# Substitutions in a minibinder against a Cobitoidei galectin

The target was a galectin from Cobitoidei.

Target sequence: MSEPGTTKRTMLGEILRYHTSQAVPCITAIDGPLKPGKGFIIRGIVNTNPTRIDINFRHKHGIAFHFNPRFTENRIVCNTCDVAWGEPEYPSAMPFKAGQPFEVYIYCTDRGFNVFVDGNQIHTYNHRFKQLNDIDVLGVRGDLQVTSVVA

Starting binder: MSEYDEDYEEDDKFYKAFYLLKDLVESNDLSGMTKSQKEEFVNKLLGNKWSPVEKRYFARLFESLIRRKRRRRRRR

In silico complex, binder last:
């Protein structure tokens, strides 16, 4: 039985954040500017009848990295929205399942974001928005309950 | 063009509020504000169409932004 509302330290030493019964985006300010070597863990439980999940790394004027499991299409879409949406990228795997818990790990490198779901790397997203120090928000929204965000 | 673009308008409201708070914190010395003053400010900023849960969440974000600026100044 998980403890609702409890702050829990992980092996990474970060304070866990979560929203139960979310109708509102879980917005996390990135501590210091984003730079190569920073990693992010998002844990949640997919709703029983999900449509989509959005994980967004944002700057003030747009989305630097949009990671978007789409249950209705049974695929993940990755993209950037600066002035407009760019060309989508489609990871080859869709590991998210209705009603199931998950762990997403996103690691920022010089070249891009390495994305892992439940320990398996599913995508490498090369940086399109290159002013990494302007990326200051991690937003999580959609058909899930966020159980922790380690940023 | 995708139908998914419409969903980002609601997302923009939350992000616009966050960036307004961030700009305020970066431009001003707010380290002297009490918890009650921060909560009152967020309540006025977000108005009545935002739920108490949303307002409380943004008050916590506001406090976090102030704390992070204070840490940066000590390290520099």
């Amino acid at each position: 039985m998980s403890e609702p509302g409890t702050t829990k330290r992980t092996m990474l030493g970060e304070i866990l954040r979560y929203h139960t019964s979310q109708a509102v985006p879980c917005i996390t300010a990135i501590d210091g500017p984003l730079k190569p070597g920073k990693g992010f863990i998002i844990r949640g439980i997919v709703n029983t009848n999900p449509t989509r999940i959005d994980i967004n790394f944002r700057h003030k004027h747009g989305i630097a990295f949009h990671f978007n499991p789409r249950f209705t299409e049974n695929r993940i879409v990755c993209n950037t929205c600066d002035v407009a949406w760019g060309e989508p990228e489609y990871p080859s795997a869709m590991p998210f399942k209705a009603g199931q818990p998950f762990e997403v790990y996103i690691y920022c490198t010089d070249r891009g974001f390495n994305v892992f779901v439940d320990g398996n790397q599913i995508h490498t997203y090369n940086h399109r928005f290159k002013q990494l120090n302007d990326i200051d928000v991690l937003g999580v929204r959609g058909d899930l309950q966020v159980t922790s965000v380690v940023a | 063009m995708s139908e998914y673009d419409e969903d980002y308008e609601e997302d923009d409201k939350f992000y616009k509020a966050f960036y307004l708070l961030k700009d305020l914190v970066e431009s001003n010395d707010l380290s002297g504000m009490t918890k009650s003053q921060k909560e009152e400010f967020v309540n006025k900023l977000l108005g009545n169409k935002w739920s108490p849960v949303e307002k409380r969440y943004f008050a916590r974000l506001f406090e976090s932004l102030i704390r992070r600026k204070r840490r940066r100044r000590r390290r520099r």

All structures and binding outcomes described here were predicted by computer, not measured.

## Aspartate 7 to glutamine, aspartate 11 to glutamate and tyrosine 15 to leucine

These substitutions in the binder's first helix were predicted to boost binding greatly, and the design became the template for further changes. Both aspartates had only grazed the target. In a shifted pose, Gln7 lay against target Val24, Pro25 and Arg141 and hydrogen-bonded to the Gly142 backbone, while Glu11 met target Ile27 and formed a salt bridge with Arg141. Leu15 kept Tyr15's contacts with target Arg58 and Val137 but lost Ile27 and Gly139. Longer reach at positions 7 and 11 may have helped, although no substitution was tested alone.

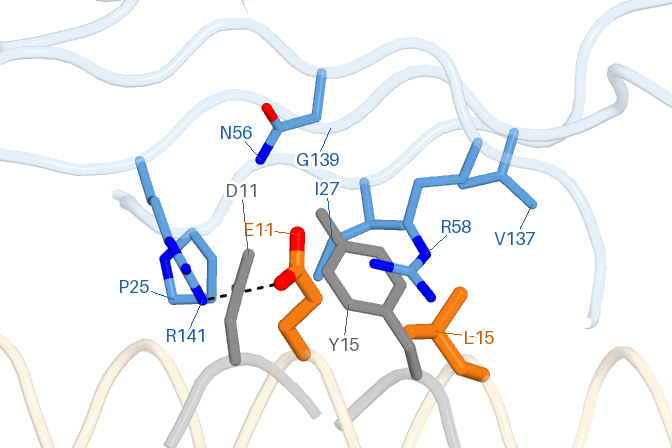
Tyrosine 15 to leucine and aspartate 11 to glutamate near target Ile27, Arg58 and Arg141, with old side chains gray, new ones orange and target residues blue. These views use one predicted model apiece and draw its polar contacts as dashes; a bond that most other predictions lack is treated as absent in the text.

## Glutamate 11 to asparagine, phenylalanine 18 to tyrosine and aspartate 23 to glutamate

This first-helix combination was expected to reduce affinity sharply and was discarded. No reliable pose emerged, so the new contacts were unknown. Neutral Asn11 could not replace the salt bridge to target Arg141, and Tyr18 added a hydroxyl where phenylalanine had met target Ala29, Asp136 and Val137. Glu23 retained the charge that had paired with target Lys60.

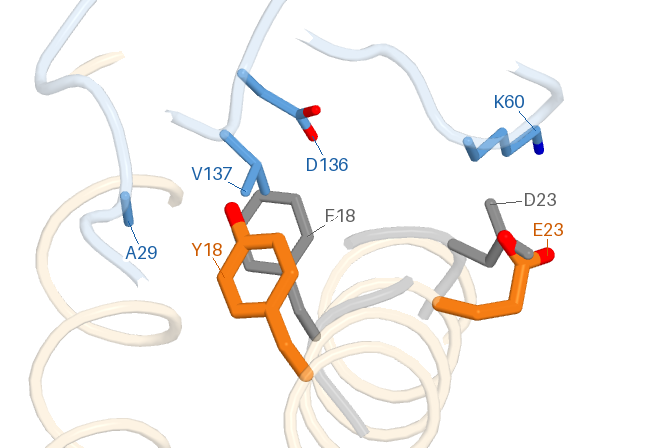
Phenylalanine 18 to tyrosine and aspartate 23 to glutamate, with target Ala29, Lys60, Asp136 and Val137.

## Tyrosine 57 to histidine, serine 64 to aspartate and arginine 68 to histidine

A predicted boost in binding made this third-helix design the new template. The pose moved again. Whereas Tyr57 had rested on target Ile15, His57 met target Cys26 and Ile27 and hydrogen-bonded to the Ile27 backbone. His68 settled on target Ala29 and Asp31, replacing an arginine that had made only glancing contact. Position 64 had no stable partner before or after. The compact histidines plausibly seated the helix better along this target strand.

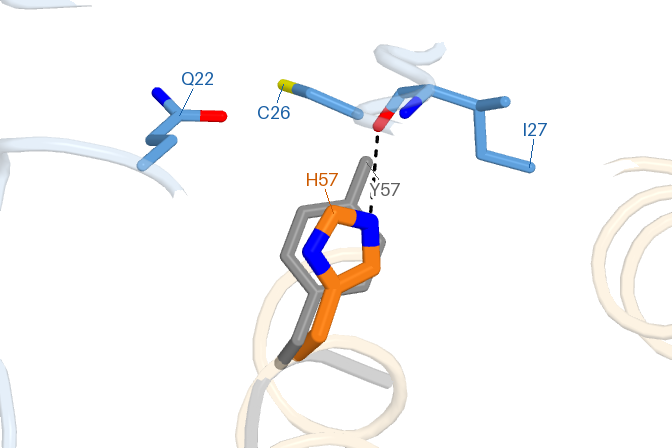
Tyrosine 57 to histidine near target Gln22, Cys26 and Ile27, with the old binder overlaid on the new pose.

## Tyrosine 8 to glutamate, glutamate 11 to tyrosine and histidine 57 to methionine

Binding was predicted to diminish greatly, and the template stayed. The complex could not be modelled with confidence. In the first helix, Tyr8 and Glu11 had both touched target Arg141, the latter through a salt bridge that tyrosine cannot form. Met57 lacked the polar ring of the histidine that had bonded to the target Ile27 backbone. Either loss could have contributed.

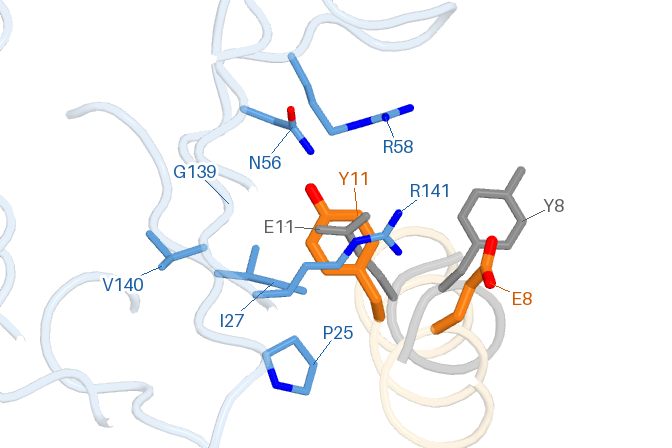
Glutamate 11 to tyrosine and tyrosine 8 to glutamate, with target Pro25, Ile27, Arg58 and Arg141.

## Glutamate 11 to glutamine, leucine 15 to alanine and lysine 35 to alanine

The design was expected to reduce affinity severely and was set aside. It too lacked a dependable pose. Gln11 kept glutamate's length but removed the charge facing target Arg141, and Ala15 shortened a side chain that had covered target Ile27, Arg58 and Val137. Lys35, in the second helix, had no lasting target contact, making the other substitutions likelier causes.

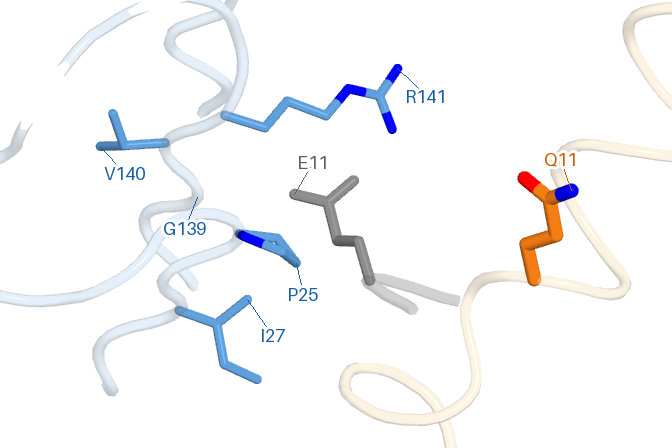
Glutamate 11 to glutamine near target Pro25, Ile27 and Arg141, with the variant overlaid on the earlier pose.

## Phenylalanine 14 to leucine and leucine 24 to isoleucine

This first-helix pair was predicted to enhance affinity and was carried forward. Phe14 had touched target Ile27, while Leu14 reached both Pro25 and Ile27. A flexible aliphatic side chain may have fitted this nonpolar patch better than a ring. Position 24 stayed off the interface, though an indirect effect remained possible.

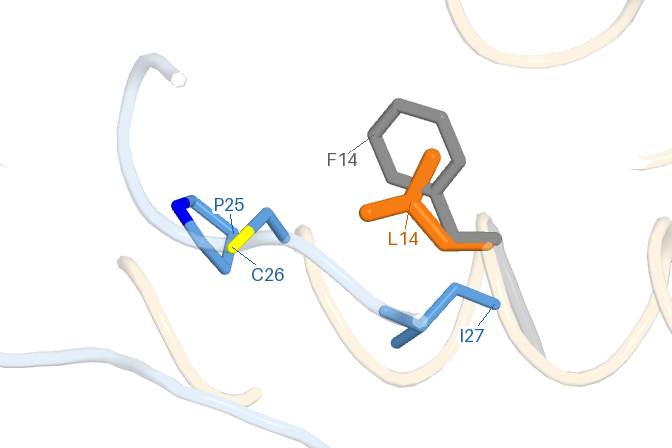
Phenylalanine 14 to leucine beside target Pro25, Cys26 and Ile27.

## Tyrosine 4 to methionine, glutamate 6 to lysine and arginine 76 to glutamine

Binding was expected to strengthen, and this design replaced the template. Near the start of the first helix, Met4 lay against target Arg52 and Gly142, where Tyr4 had held no steady contact. Positions 6 and 76 did not engage the target, but binder Arg75 gained a hydrogen bond to the target Gly32 backbone. The added packing by methionine offered one plausible explanation.

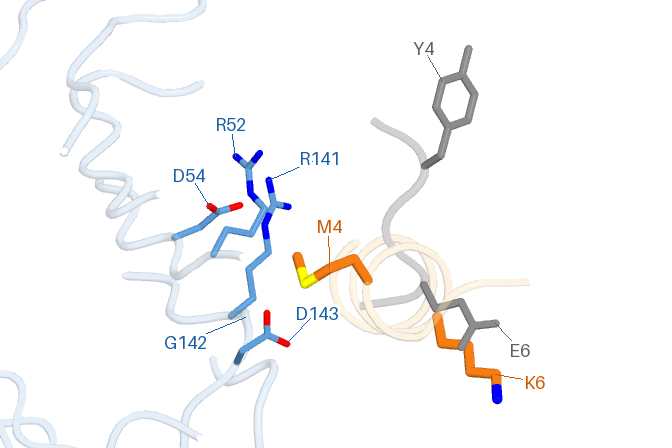
Tyrosine 4 to methionine and glutamate 6 to lysine near target Arg52, Arg141 and Gly142, with the old binder overlaid on the new pose.

## Tyrosine 8 to glutamate and asparagine 48 to aspartate

Predicted affinity was essentially unchanged, so the template was retained. Glu8 added a salt bridge to tyrosine's packing against target Arg141, but also approached the like-charged target Asp54, perhaps offsetting the benefit. Binder Arg75 lost its hydrogen bond. Loop position 48 remained out of contact.

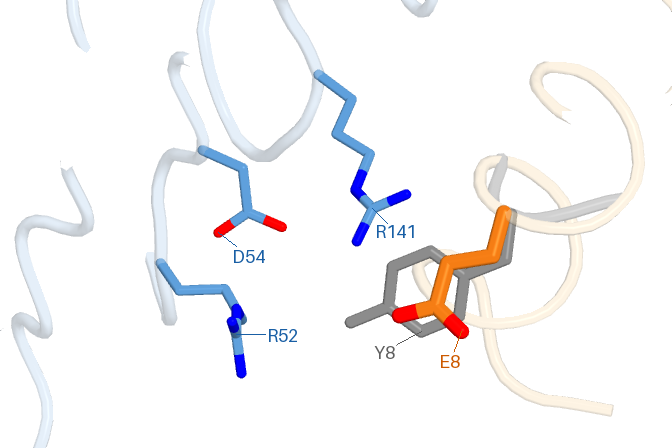
Tyrosine 8 to glutamate, with target Arg52, Asp54 and Arg141.

## Tyrosine 8 to glutamate, phenylalanine 58 to valine and arginine 71 to lysine

This set was predicted to boost binding and became the template. Glu8 again paired with target Arg141, now without the close approach to Asp54, and binder Glu11 regained target Ile27. In the third helix, Lys71 preserved arginine's salt bridge to target Asp31, while position 58 stayed clear of the target. Since Glu8 had brought no gain in the preceding design, it could not simply be credited with this one.

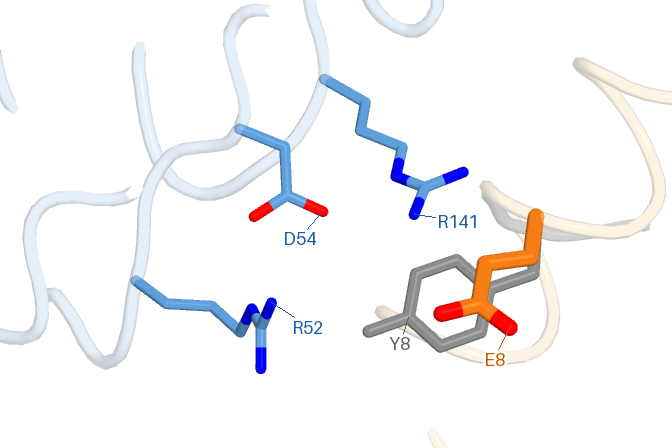
Tyrosine 8 to glutamate among target Arg52, Asp54 and Arg141.

## Arginine 60 to glutamate, histidine 68 to tyrosine and lysine 71 to glutamate

These third-helix substitutions left expected affinity about level and were not kept. Tyr68 retained histidine's contacts and added target Ile30 and a hydrogen bond to the Ala29 backbone. Glu71, however, exchanged a salt bridge for a like-charge approach to target Asp31, so the effects may have cancelled. Binder position 60 lost only marginal contacts.

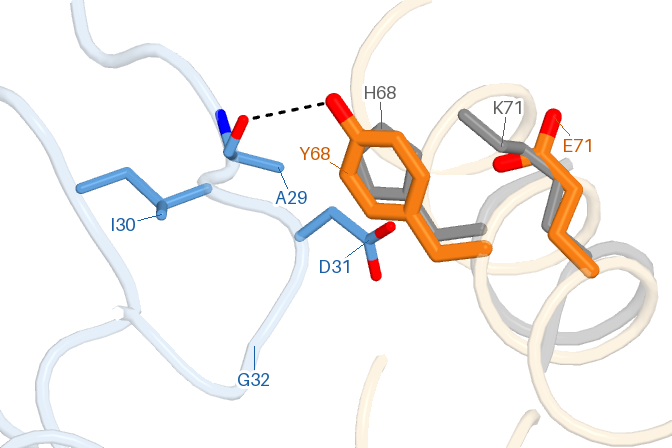
Histidine 68 to tyrosine and lysine 71 to glutamate, with target Ala29, Ile30 and Asp31.

## Glutamine 7 to valine and tyrosine 19 to methionine

A steep fall in binding was predicted, and the pair was dropped. No trustworthy pose was obtained. Gln7 had hydrogen-bonded to the target Gly142 backbone, and Tyr19 to target Asp136 and the Lys60 backbone. Nonpolar replacements probably removed these anchors from both ends of the first helix's contact surface.

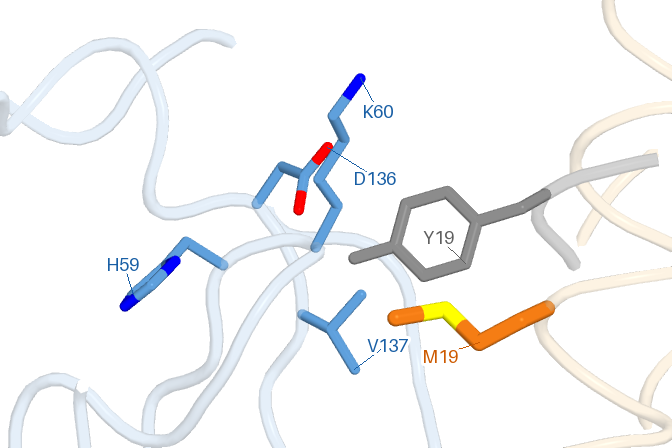
Tyrosine 19 to methionine, with target His59, Lys60, Asp136 and Val137.

## Alanine 59 to leucine, arginine 60 to lysine and histidine 68 to methionine

This third-helix design was expected to bind much like the template, which was kept. Met68 covered target Ala29 and Asp31, as histidine had, and also Ile30. Binder Leu59 and Lys60 made no persistent contacts. Position 68 thus appeared to accept varied side chains.

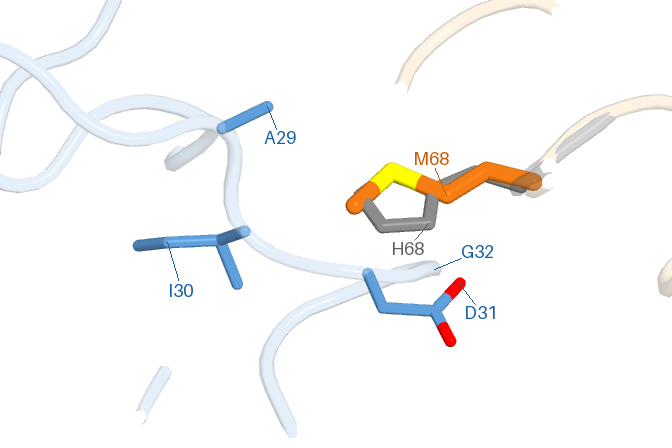
Histidine 68 to methionine beside target Ala29, Ile30 and Asp31.

## Glutamine 7 to tyrosine, glutamate 11 to tyrosine and lysine 22 to tyrosine

The three first-helix tyrosines were predicted to diminish binding greatly and were not adopted. Tyr7 lost the hydrogen bond to target Gly142, and Tyr22 only brushed target Asp136, lysine's salt-bridge partner. Tyr11 packed broadly and hydrogen-bonded to target Asn56, but gave up the salt bridge to Arg141. Binder Met4 and Glu8 also lost packing. Aromatic bulk apparently could not replace matched polar interactions.

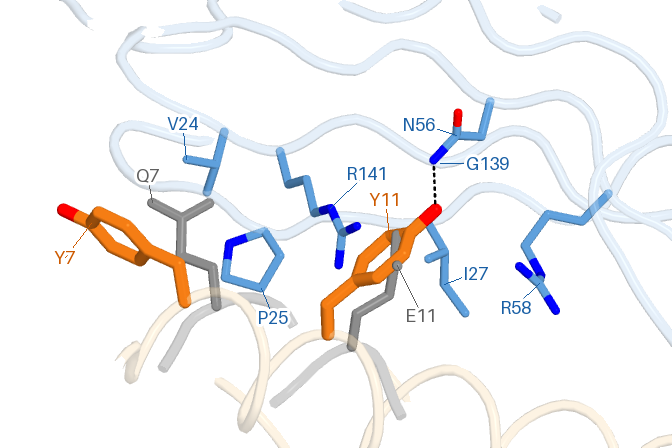
Glutamate 11 to tyrosine and glutamine 7 to tyrosine, with target Val24, Pro25, Asn56 and Arg141.

## Glutamate 8 to glutamine, leucine 15 to isoleucine and lysine 71 to arginine

Little change in affinity was predicted, and the template stood. Gln8 held target Arg141 through a hydrogen bond instead of a salt bridge, suggesting that charge was dispensable here. Ile15 kept target Ile27 and Arg58 but lost Val137, and Arg71 maintained the pairing with target Asp31.

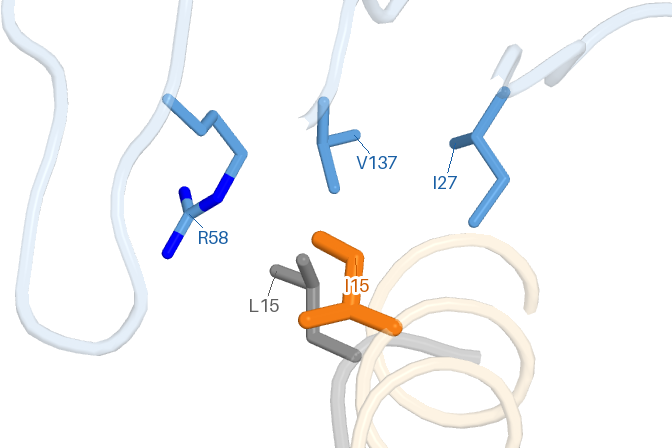
Leucine 15 to isoleucine, with target Ile27, Arg58 and Val137.

## Lysine 35 to arginine and leucine 61 to isoleucine

Expected binding stayed about the same, and neither substitution was kept. In the third helix, Ile61 retained target Ile27 but lost Thr28, while binder Leu65 gained target Ala29, possibly compensating. Position 35 remained away from the interface.

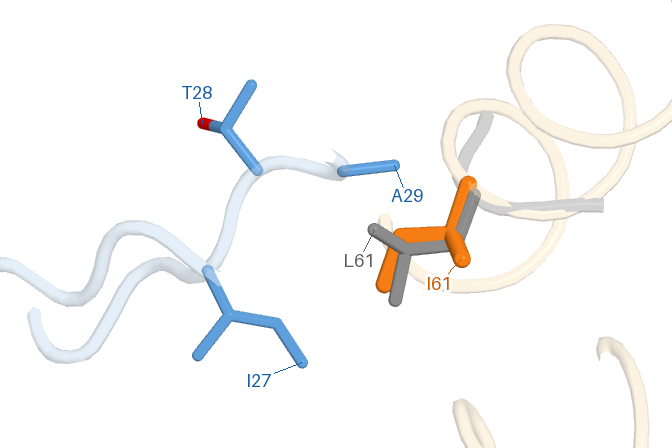
Leucine 61 to isoleucine beside target Ile27, Thr28 and Ala29.

## Tyrosine 19 to tryptophan and aspartate 64 to tryptophan

This pair was expected to reduce affinity greatly and was discarded. Trp19 spread onto target Arg58, His59 and Val137 and still hydrogen-bonded to Asp136, but lost the bond to the Lys60 backbone. Trp64 covered target Ala29 through Asp31, where aspartate had scarcely touched. Binder Lys22 lost its salt bridge, although others formed elsewhere. The large rings may have disturbed the fit, but the contacts did not fully explain so large a drop.

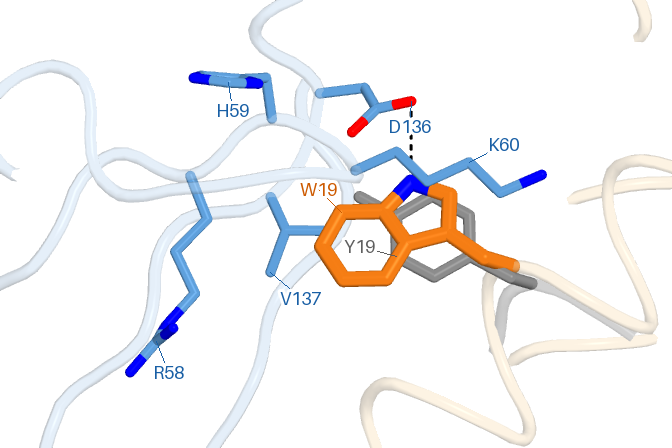
Tyrosine 19 to tryptophan, with target Arg58, His59, Lys60, Asp136 and Val137.

## The final design and the target's preferences

The best design was the template that introduced Glu8, Val58 and Lys71. It had a confidently modelled interface and was predicted to bind far better than the starting binder.

Final binder: MSEMDKQEEEEDKLLKAFYLLKDIVESNDLSGMTKSQKEEFVNKLLGNKWSPVEKRHVARLFEDLIRHKRKRRRRQ

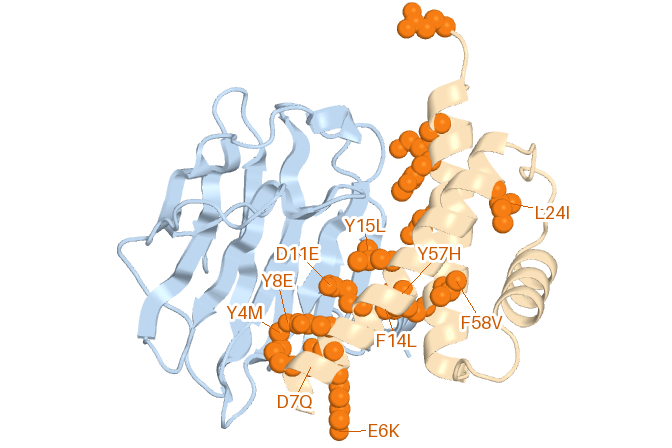
The final complex, with the target pale blue, the binder pale orange and side chains that differ from the start as orange spheres.

The predictions favored a nonpolar core, with binder Leu14, Leu15, Phe18 and Leu61 around target Ile27, and Leu15 and Phe18 extending to target Val137. Polar anchors surrounded it: Gln7 to the target Gly142 backbone, Glu11 to target Arg141, Tyr19 and Lys22 to target Asp136, and His57 to the target Ile27 backbone. At the edges, they favored flexible packing at binder position 4 and accepted glutamate or glutamine at 8, histidine, tyrosine or methionine at 68, and lysine or arginine at 71, opposite target Asp31.

They disfavored neutral residues at position 11, replacement of Gln7 or Tyr19, and added aromatic bulk at the expense of polar anchors. Every such design fared far worse, although each carried several substitutions, so individual contributions remained inferences.